# Designing a minibinder against a DSBA-like thioredoxin domain

The target was a DSBA-like thioredoxin domain-containing protein from Actinomycetes, possibly a single domain of the full protein. Its site consisted of a β-strand available for backbone pairing, together with neighbouring helices and loops.

Target sequence: MRARGFSSGLSCYVHSLLSQGGTLVHIDVWAELSCPWCYLGIRHLRRALAEFPHATQVEVCLHAFLLEAELDHALDVPRKVHRIEDLGESLDEVLAEDARLEKLGRAEGIVFDFDHAIVAPTTSAHRAVAAATDFDLVNDTSCGADTSALKLAEAIGRAYFEMALDISDPDVLIGCAQDIGMPAEYVVEALASSEYASRVFSDFQIGIQMGIGCLPTYLFDRRFVVEDHQTVTALSNILATAYENSGKDL

Starting minibinder, 67 residues: MSEEEARRELKLALKFFDLAEKVREIKVEERGGDYIFRVYLSDDSIHVIIVYLNPSGRPMLKLRKEN

In silico complex, binder last:
């Protein structure tokens, strides 16, 4: 009921009128906010969109995919230890993956702190991103590289991977919203509302039903599935062909 | 879904992923009603395109790079 008050009938009516000639390419992205490949994938998608001449006609919707859905509190062990001792990954595989991510991150100006990264549930962080999506709808900023949802997902990734912060902590999430210029009350409402909790799990269930086996996973125009992290060049090529084919019955 | 129908869907996927002009050879396998196409490109890379139906019966097109 409170969320309905924020998006009263006038807001929905205005959005409908404004969207009639706008969106030609739609991208759904299933991502985990504590997944470093998703952090890079979102950065790469934003860069591809920033360089794409028709980005204002491209809408990206972020959807939660939970890798540890049963986790209900932050653990007092380092993420690296958790991966080895609890998830069964070998030390050599963990170190090799982290080295690859660190190299790719440096090319993006990202400095991963895998030695201090923690284990935290992500459902609250996903609720904040869902609220950023609603903020984008209210403000008609749901297309392109600089939506509040995309910016918040990156800010949360920076907090988690580069600053080793607990992204289950409401104060951390509020800080991320403030850093991107989104009003903190959107996060406060997201964390107080069962509606946003339901949206997160509904998105996760849809991802399960799609058979998502690796992250991130992109769904272009409701039928073309691209699994795994992609380079900026790969995403730019897909955007161009999706745009060229928009409105065609293929 | 017939193989003929799956090959029409494959044509759409090859266009969408900008692979159509690069194809050297395509091999097909049917598994449980899904069609798994191994697409060998001129640069010797292999892309796997899976054509399957979602629960509502709509054709879906999934790209996996094998190497």
């Amino acid at each position: 009921m409170r969320a309905r008050g924020f998006s009263s009938g006038l807001s929905c009516y205005v959005h409908s009128l404004l969207s009639q000639g706008g969106t030609l390419v739609h991208i759904d992205v299933w991502a985990e906010l504590s997944c470093p490949w998703c952090y890079l994938g979102i950065r790469h998608l934003r860069r591809a969109l920033a360089e794409f001449p028709h980005a204002t006609q491209v809408e990206v919707c972020l959807h939660a995919f939970l890798l540890e859905a049963e986790l209900d509190h932050a653990l007092d062990v380092p993420r690296k230890v958790h991966r080895i001792e609890d998830l069964g990954e070998s030390l050599d595989e963990v170190l090799a993956e982290d080295a690859r991510l660190e190299k790719l991150g440096r090319a993006e100006g990202i400095v991963f702190d895998f030695d201090h990264a923690i284990v935290a549930p992500t459902t609250s962080a996903h609720r904040a991103v869902a609220a950023a999506t609603d903020f984008d709808l209210v403000n008609d900023t749901s297309c392109g590289a600089d939506t509040s949802a995309l910016k918040l997902a990156e800010a949360i990734g920076r907090a988690y991977f580069e600053m080793a912060l607990d992204i289950s902590d409401p104060d951390v999430l509020i800080g991320c919203a403030q850093d991107i210029g989104m009003p903190a009350e959107y996060v406060v409402e997201a964390l107080a509302s069962s509606e946003y909790a339901s949206r997160v799990f509904s998105d996760f269930q849809i991802g399960i039903q799609m058979g998502i086996g690796c992250l991130p996973t992109y769904l272009f125009d409701r039928r073309f599935v691209v699994e795994d992290h992609q380079t900026v060049t790969a995403l730019s090529n897909i955007l161009a062909t999706a745009y060229e084919n928009s409105g065609k019955d293929l | 879904m017939s193989e003929e129908e799956a090959r029409r869907e494959l044509k759409l996927a090859l266009k969408f992923f900008d692979l159509a002009e690069k194809v050297r050879e395509i091999k097909v396998e049917e598994r449980g009603g899904d069609y798994i196409f191994r697409v060998y490109l001129s640069d010797d890379s292999i892309h796997v395109i899976i054509v399957y139906l979602n629960p509502s019966g709509r054709p879906m097109l999934k790209l996996r790079k094998e190497n």

In the starting model, the binder's fourth strand paired with the target strand running from Arg223 to Glu227. The binder's first helix lay alongside, placing Phe16 and Phe17 against a hydrophobic patch around target Phe224. All structures and effects on binding were computational judgments of a predicted interface, and none was measured. Each mutant was made from the running best and compared with it.

## 1. Lys62Arg

Binder Lys62, on the fourth strand, lay against target Val225 and formed a salt bridge with target Glu227. Replacing it with arginine was predicted to stabilize the complex, and the mutant became the running best.

Arg62 kept those contacts and added a hydrogen bond to the backbone of target Met210. Its guanidinium group can donate hydrogen bonds in several directions, which probably let it engage the carboxylate and the nearby backbone at once.

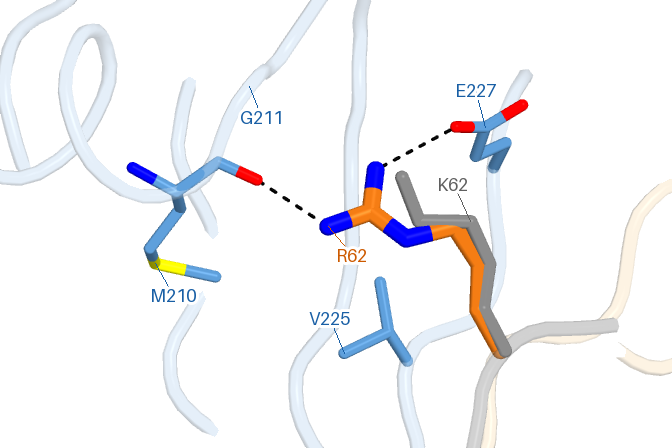
Lys62Arg, with the old side chain in gray, the new one in orange, and target Met210, Gly211, Val225 and Glu227 in blue. Only one of the repeated predictions is pictured each time, with dashes for its possible hydrogen bonds; only those that persist from model to model count as bonds in the text.

## 2. Glu9Arg

On the binder's first helix, Glu9 formed a salt bridge with target Arg223. The mutant with arginine here ranked far worse and was discarded.

Arg9 put a positive charge close to Arg223, and binder Arg58 also lost its packing against that target residue. Exchanging an attraction for a repulsion was the likely cause.

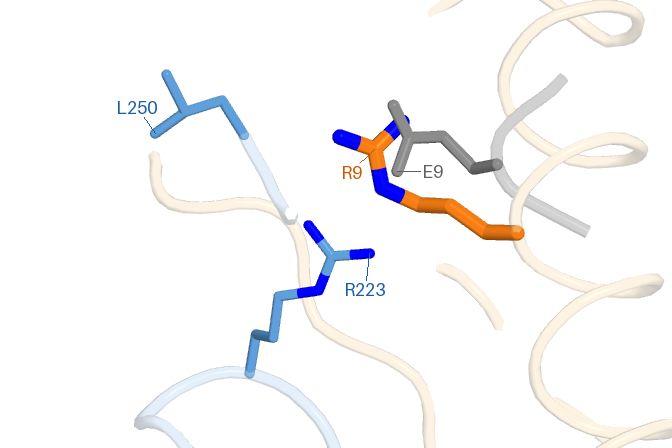
Glu9Arg beside target Arg223 and Leu250.

## 3. Arg62Phe

Phenylalanine replaced binder Arg62, which had contacted target Met210, Val225 and Glu227. This substitution was predicted to destabilize the complex greatly, so arginine stayed.

The binder could not be placed reliably, leaving no new contacts to examine. A phenyl ring might cover a valine, but it offers neither a charge for Glu227 nor a donor for the Met210 backbone, and those losses plausibly mattered.

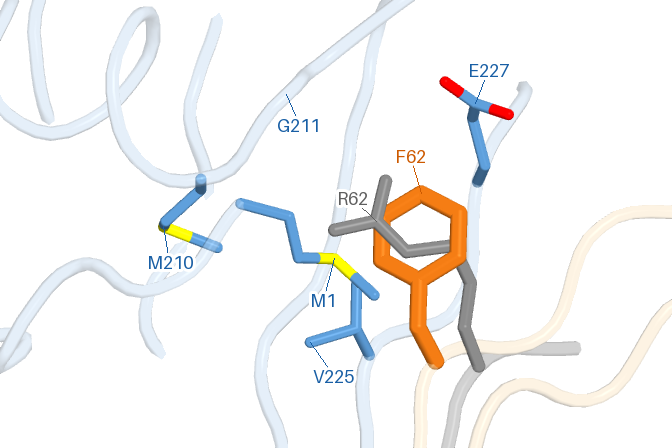
Arg62Phe with target Met210, Gly211, Val225 and Glu227.

## 4. Glu9Asp

Binder Glu9, the salt-bridge partner of target Arg223, was shortened by one methylene group to aspartate. The mutant ranked far worse and was set aside.

No dependable binding arrangement emerged, so negative charge alone was evidently insufficient. Aspartate has a shorter reach than glutamate and is less favourable within a helix, and either property might have contributed.

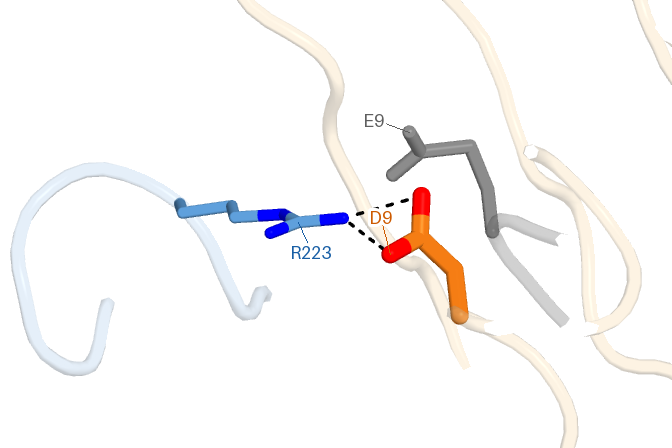
Glu9Asp next to target Arg223.

## 5. Pro59Asp

Binder Pro59, on the fourth strand, made a hydrogen bond through its backbone to target Arg223. Aspartate in its place was predicted to destabilize the complex severely, and proline was retained.

The model gave no trustworthy placement. Since aspartate could in principle make the same backbone bond, proline's contribution may have been its rigid ring, holding the chain in a shape suited to pairing.

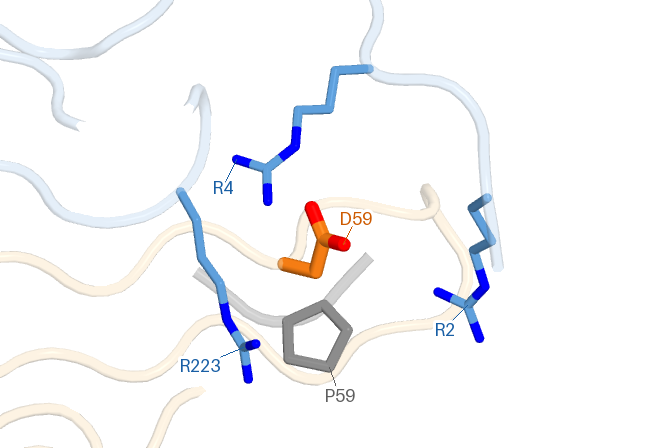
Pro59Asp with target Arg2, Arg4 and Arg223.

## 6. Leu61Gln

Binder Leu61 sat in the middle of the strand pairing, its backbone hydrogen-bonded to target Arg223 and Val225 and its side chain resting on target Phe224. The glutamine mutant ranked far worse, leaving the running best unchanged.

Its position on the target was uncertain. A polar amide is costly to bury without hydrogen-bond partners, so glutamine was probably a poor match for the aromatic surface of Phe224.

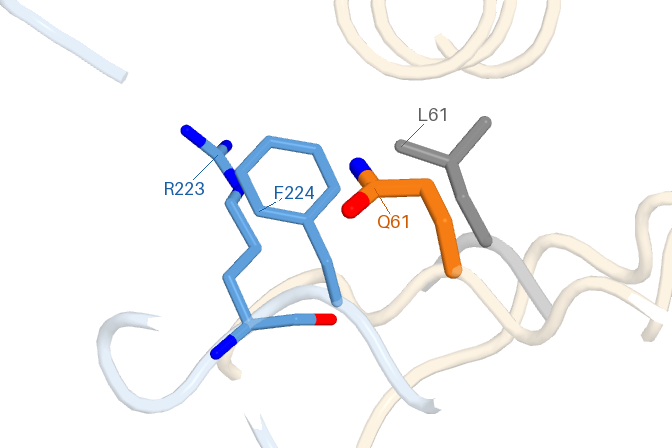
Leu61Gln alongside target Arg223 and Phe224.

## 7. Arg62Trp

Binder Arg62, which spanned target Val225, Glu227 and the Met210 backbone, was changed to tryptophan. The mutant ranked worse and was not kept.

Trp62 packed against target Ile212, Val225 and Glu227 and hydrogen-bonded to Glu227. The salt bridge and the Met210 bond disappeared, as did contacts from binder Arg58 and Pro59 to target Arg223. The indole NH may explain why tryptophan cost less than phenylalanine, while both charged residues outranked both rings.

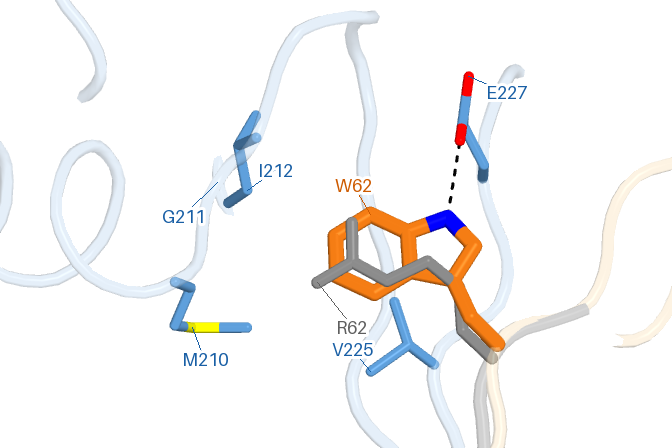
Arg62Trp among target Met210, Ile212, Val225 and Glu227.

## 8. Lys15Gln

Lys15, on the binder's first helix, sat near another positive charge, target Lys248. Substituting glutamine was predicted to stabilize the complex, and this mutant took over as the running best.

Gln15 only grazed target Thr241. The gain therefore seemed to come from relieving repulsion with a neutral residue that is comfortable in a helix, with little owed to new contact.

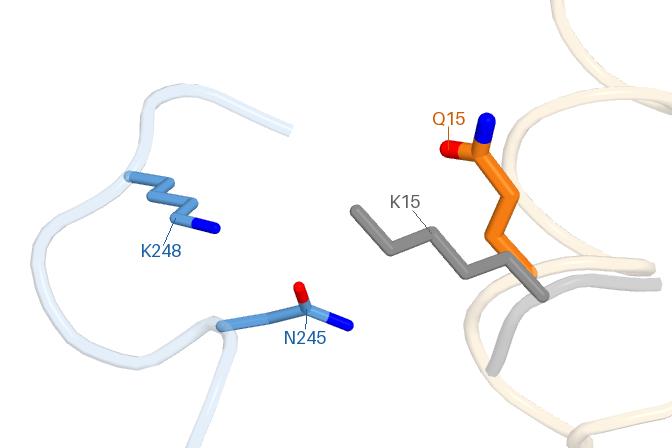
Lys15Gln with target Asn245 and Lys248.

## 9. Met60Val

Binder Met60, on the fourth strand, lay against target Arg223. With the shorter, β-branched valine in its place, the design ranked far worse, and the substitution was not adopted.

No reliable complex was obtained. Valine generally suits strands, so lost packing against Arg223 was a more plausible cause in this sequence background, though there were no contacts to confirm it.

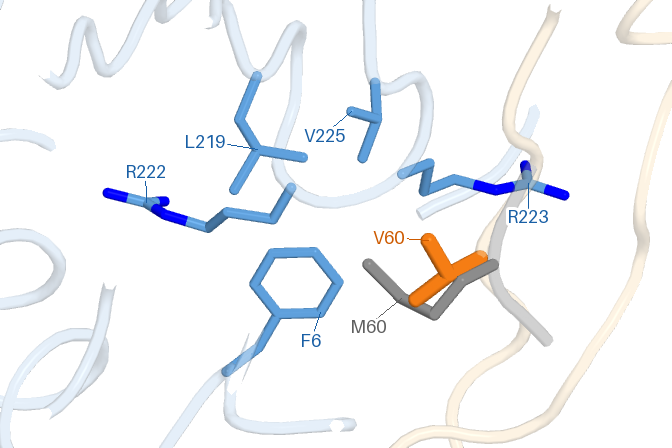
Met60Val near target Leu219, Arg222, Arg223 and Val225.

## 10. Glu9Asn, Phe16Ala, Ile50Thr and Leu61Met

This mutant combined four binder substitutions. Glu9, paired with target Arg223, became asparagine, and Phe16, nestled against target Phe220, Phe224, Ile238 and Ala242, became alanine. Ile50, on the third strand without lasting target contact, became threonine, and Leu61, over target Phe224, became methionine. Together they were predicted to stabilize the complex, and all four entered the running best.

The binder shifted on the target. Ala16 lay against target Phe224 and Thr241, and its backbone hydrogen-bonded to target Asn237. Met61 preserved the strand pairing and packed against target Arg223 and Phe224, whereas Asn9 and Thr50 had no consistent partners. Elsewhere, binder Leu12 gained packing with target Phe224 and Asn245, and binder Gln15 gained a backbone hydrogen bond to Asn237.

Removing the bulky ring may have let the helix settle differently, but no single substitution could be credited. The result did show that the salt bridge from position 9 was dispensable in this arrangement.

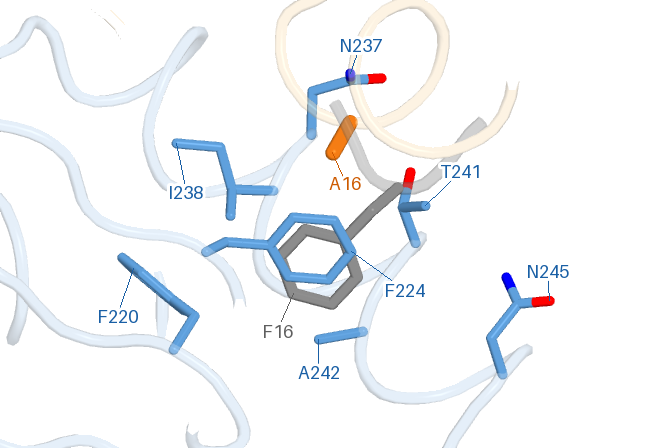
Phe16Ala with target Phe220, Phe224, Asn237, Ile238, Thr241 and Ala242.

## 11. Asn54Asp

Asn54, on the binder's third strand, had no persistent contact with the target. Its replacement by the similarly shaped but negatively charged aspartate ranked far worse and was dropped.

Asp54 found no steady partner either. Binder Leu63 gained a backbone hydrogen bond with target Glu227, but binder Leu12 lost its packing with target Phe224 and Asn245, and binder Gln15 with target Thr241. The effect may have been indirect, through the seating of the helix; local contacts did not explain it.

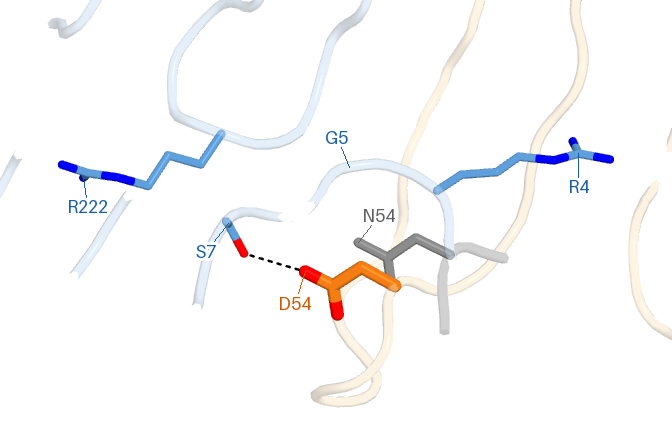
Asn54Asp with target Arg4, Gly5, Ser7 and Arg222.

## 12. Met60Val

In the shifted complex, binder Met60 rested against target Arg222 and Arg223, and it was again replaced by valine. This time the mutant ranked better and became the running best.

Val60 only brushed target Arg222, Arg223 and Val225, and binder Met61 lost its packing with Arg223, so added contact did not account for the gain. Perhaps valine's preference for strands paid off once the reseated helix made methionine's packing less necessary. The same substitution had given opposite outcomes in two backgrounds.

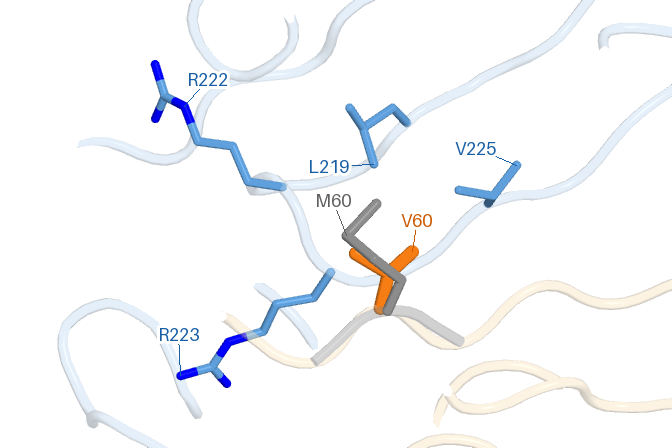
Met60Val beside target Leu219, Arg222, Arg223 and Val225.

## 13. Asp18Gly

Binder Asp18, in the loop after the first helix, made only glancing contact with target Asn237. Glycine was predicted to leave the stability of the complex about the same, and the running best stood.

Gly18 kept a similarly faint contact, suggesting that the aspartate side chain contributed little at this edge of the interface.

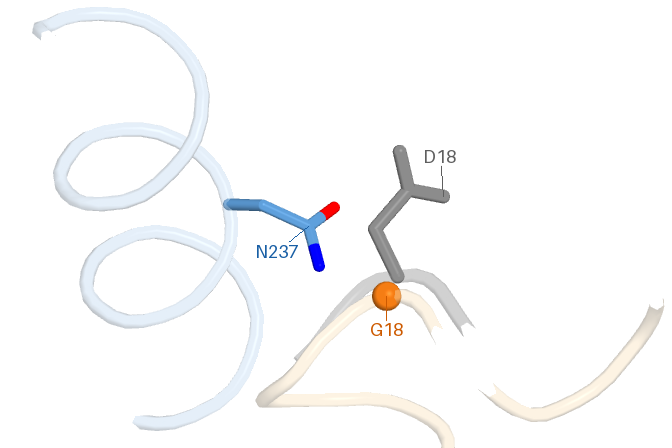
Asp18Gly near target Asn237.

## 14. Pro55Glu

Pro55, in a binder loop, leaned against target Phe6. The glutamate mutant ranked about level with the running best and was not carried forward.

Glu55 lost that packing and lightly touched target Ala3, Gly5 and Ser8. Either the proline contact was worth little, or these small contacts near the target's amino terminus made up for it.

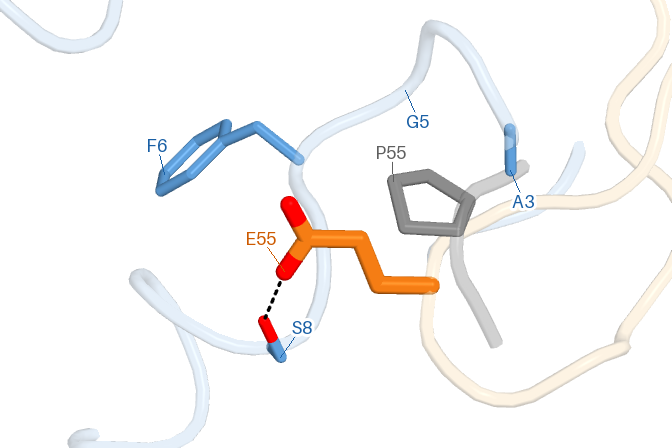
Pro55Glu with target Ala3, Gly5, Phe6 and Ser8.

## 15. Asn9Glu, Gln15Thr, Phe17Leu and Met61Glu

On the binder helix, Asn9, by now resting on target Leu250, reverted to glutamate. Gln15, in contact with target Asn237 and Thr241, became threonine, and Phe17, against target Phe224, Val226 and Ile238, became leucine. On the paired strand, Met61, over target Phe224, became glutamate. The combination was predicted to destabilize the complex greatly, and none of it was kept.

The binder had no well-defined placement, and the four effects could not be separated. A charge against Phe224 was a reasonable suspect, given the earlier result with glutamine at position 61. Losing the Phe17 ring or putting β-branched threonine in the helix could also have hurt.

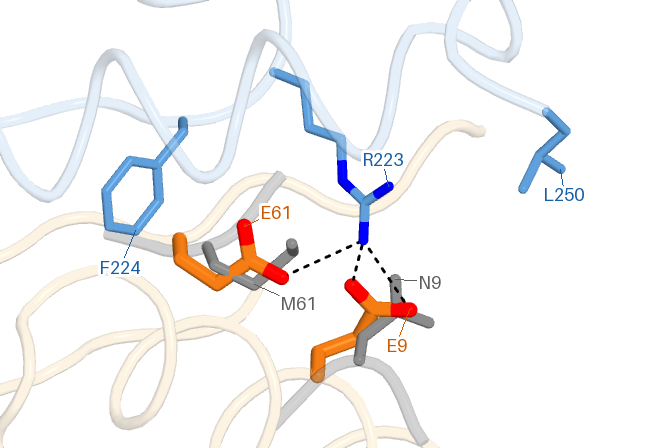
Met61Glu and Asn9Glu with target Arg223, Phe224 and Leu250.

## 16. Asn9Phe

Binder Asn9, whose contact was target Leu250, was exchanged for phenylalanine. The mutant ranked far worse, and asparagine remained.

Phe9 reached target Phe224 as well as Leu250, and binder Val60 and Arg62 gained packing with target Arg223 and Glu227, respectively. However, binder Ala16 and Phe17 both lost their hold on Phe224. The new ring seemed to compete for a surface already well covered, displacing contacts more valuable than those it added.

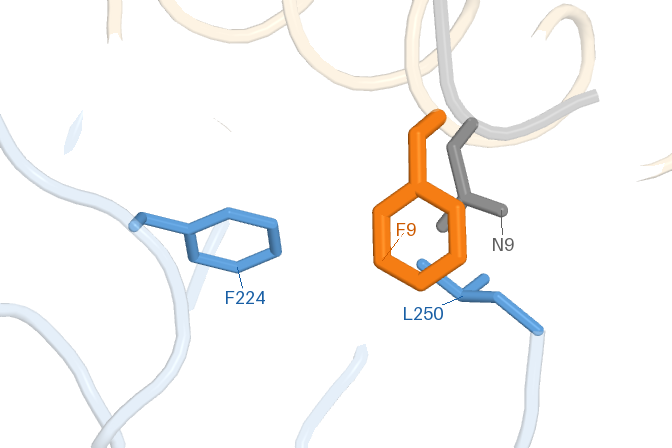
Asn9Phe beside target Phe224 and Leu250.

## 17. Leu12Glu

Leu12, on the binder helix, fitted against target Phe224, Asn245 and Leu250. Glutamate here was predicted to destabilize the complex sharply, so leucine was kept.

Glu12 formed a salt bridge with target Arg223 but also approached the negative charge of target Asp249. The leucine packing vanished, binder Gln15 and Ala16 lost their backbone hydrogen bonds to target Asn237, and Gln15 came away from target Thr241. The new ion pair apparently could not repay the loss of a hydrophobic anchor for the helix.

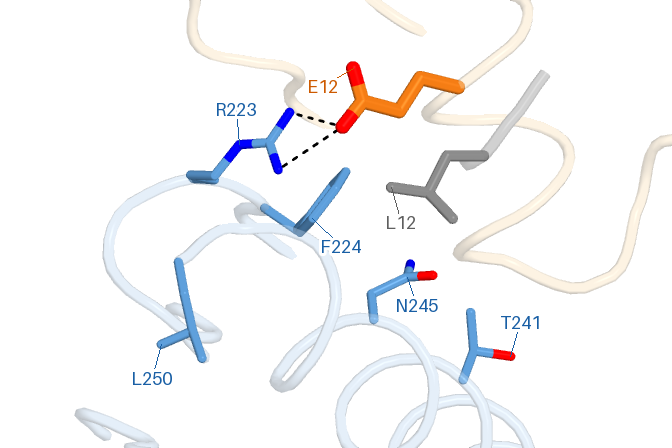
Leu12Glu among target Arg223, Phe224, Thr241, Asn245 and Leu250.

## 18. Asp44Gly

Binder Asp44, on the third strand, had no sustained contact with the target. The glycine mutant ranked about the same, and the running best was retained.

Gly44 also lay away from the interface, which probably explained the indifference, even though glycine is usually a poor strand former.

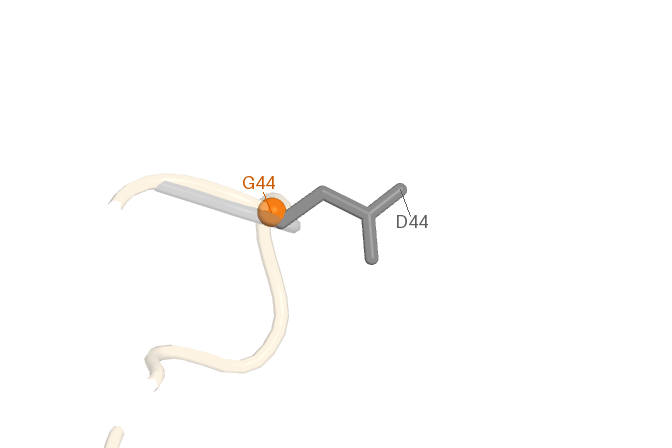
Asp44Gly, with no target residue near enough to be drawn.

## The final design and the target's preferences

The best design overall was mutant 12, which ranked far better than the start and had a confidently predicted interface. It carried Glu9Asn, Lys15Gln, Phe16Ala, Ile50Thr, Met60Val, Leu61Met and Lys62Arg.

Final sequence: MSEEEARRNLKLALQAFDLAEKVREIKVEERGGDYIFRVYLSDDSIHVITVYLNPSGRPVMRLRKEN

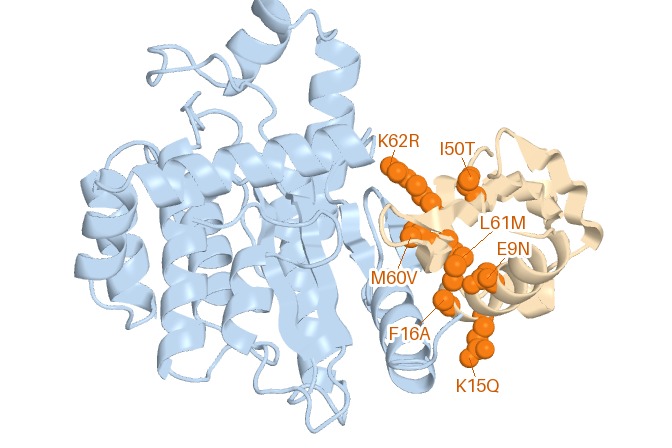
The whole final complex, with the target in pale blue, the binder in pale orange and the side chains that differ from the start as orange spheres.

The predictions favoured a binder strand that paired with target Arg223 and Val225 through the backbone of positions 61 and 63. Position 61 suited a nonpolar side chain, methionine or leucine, over target Phe224, while Leu63 covered target Val226. Position 62 did best with arginine, which in the final model joined a salt bridge to target Glu227 with hydrogen bonds to the backbone of target Met210 and Gly211. Proline was preferred to aspartate at 59, and valine helped at 60 only after the binder had shifted.

On the binder helix, the favoured arrangement gathered hydrophobic Leu12, small Ala16 and aromatic Phe17 around target Phe224, with backbone hydrogen bonds from positions 15 and 16 to target Asn237. Neutral glutamine outranked lysine at 15, and modest-sized asparagine fitted position 9 in the final arrangement. Binder positions 18, 44 and 55 tolerated the substitutions tried.

The predictions argued against polar or charged replacements at binder positions 12 and 61, aromatic rings at 62, aspartate at 54, and arginine, aspartate or phenylalanine at 9 in the backgrounds tested. They also disfavoured new contacts gained at the expense of the helix's packing around target Phe224.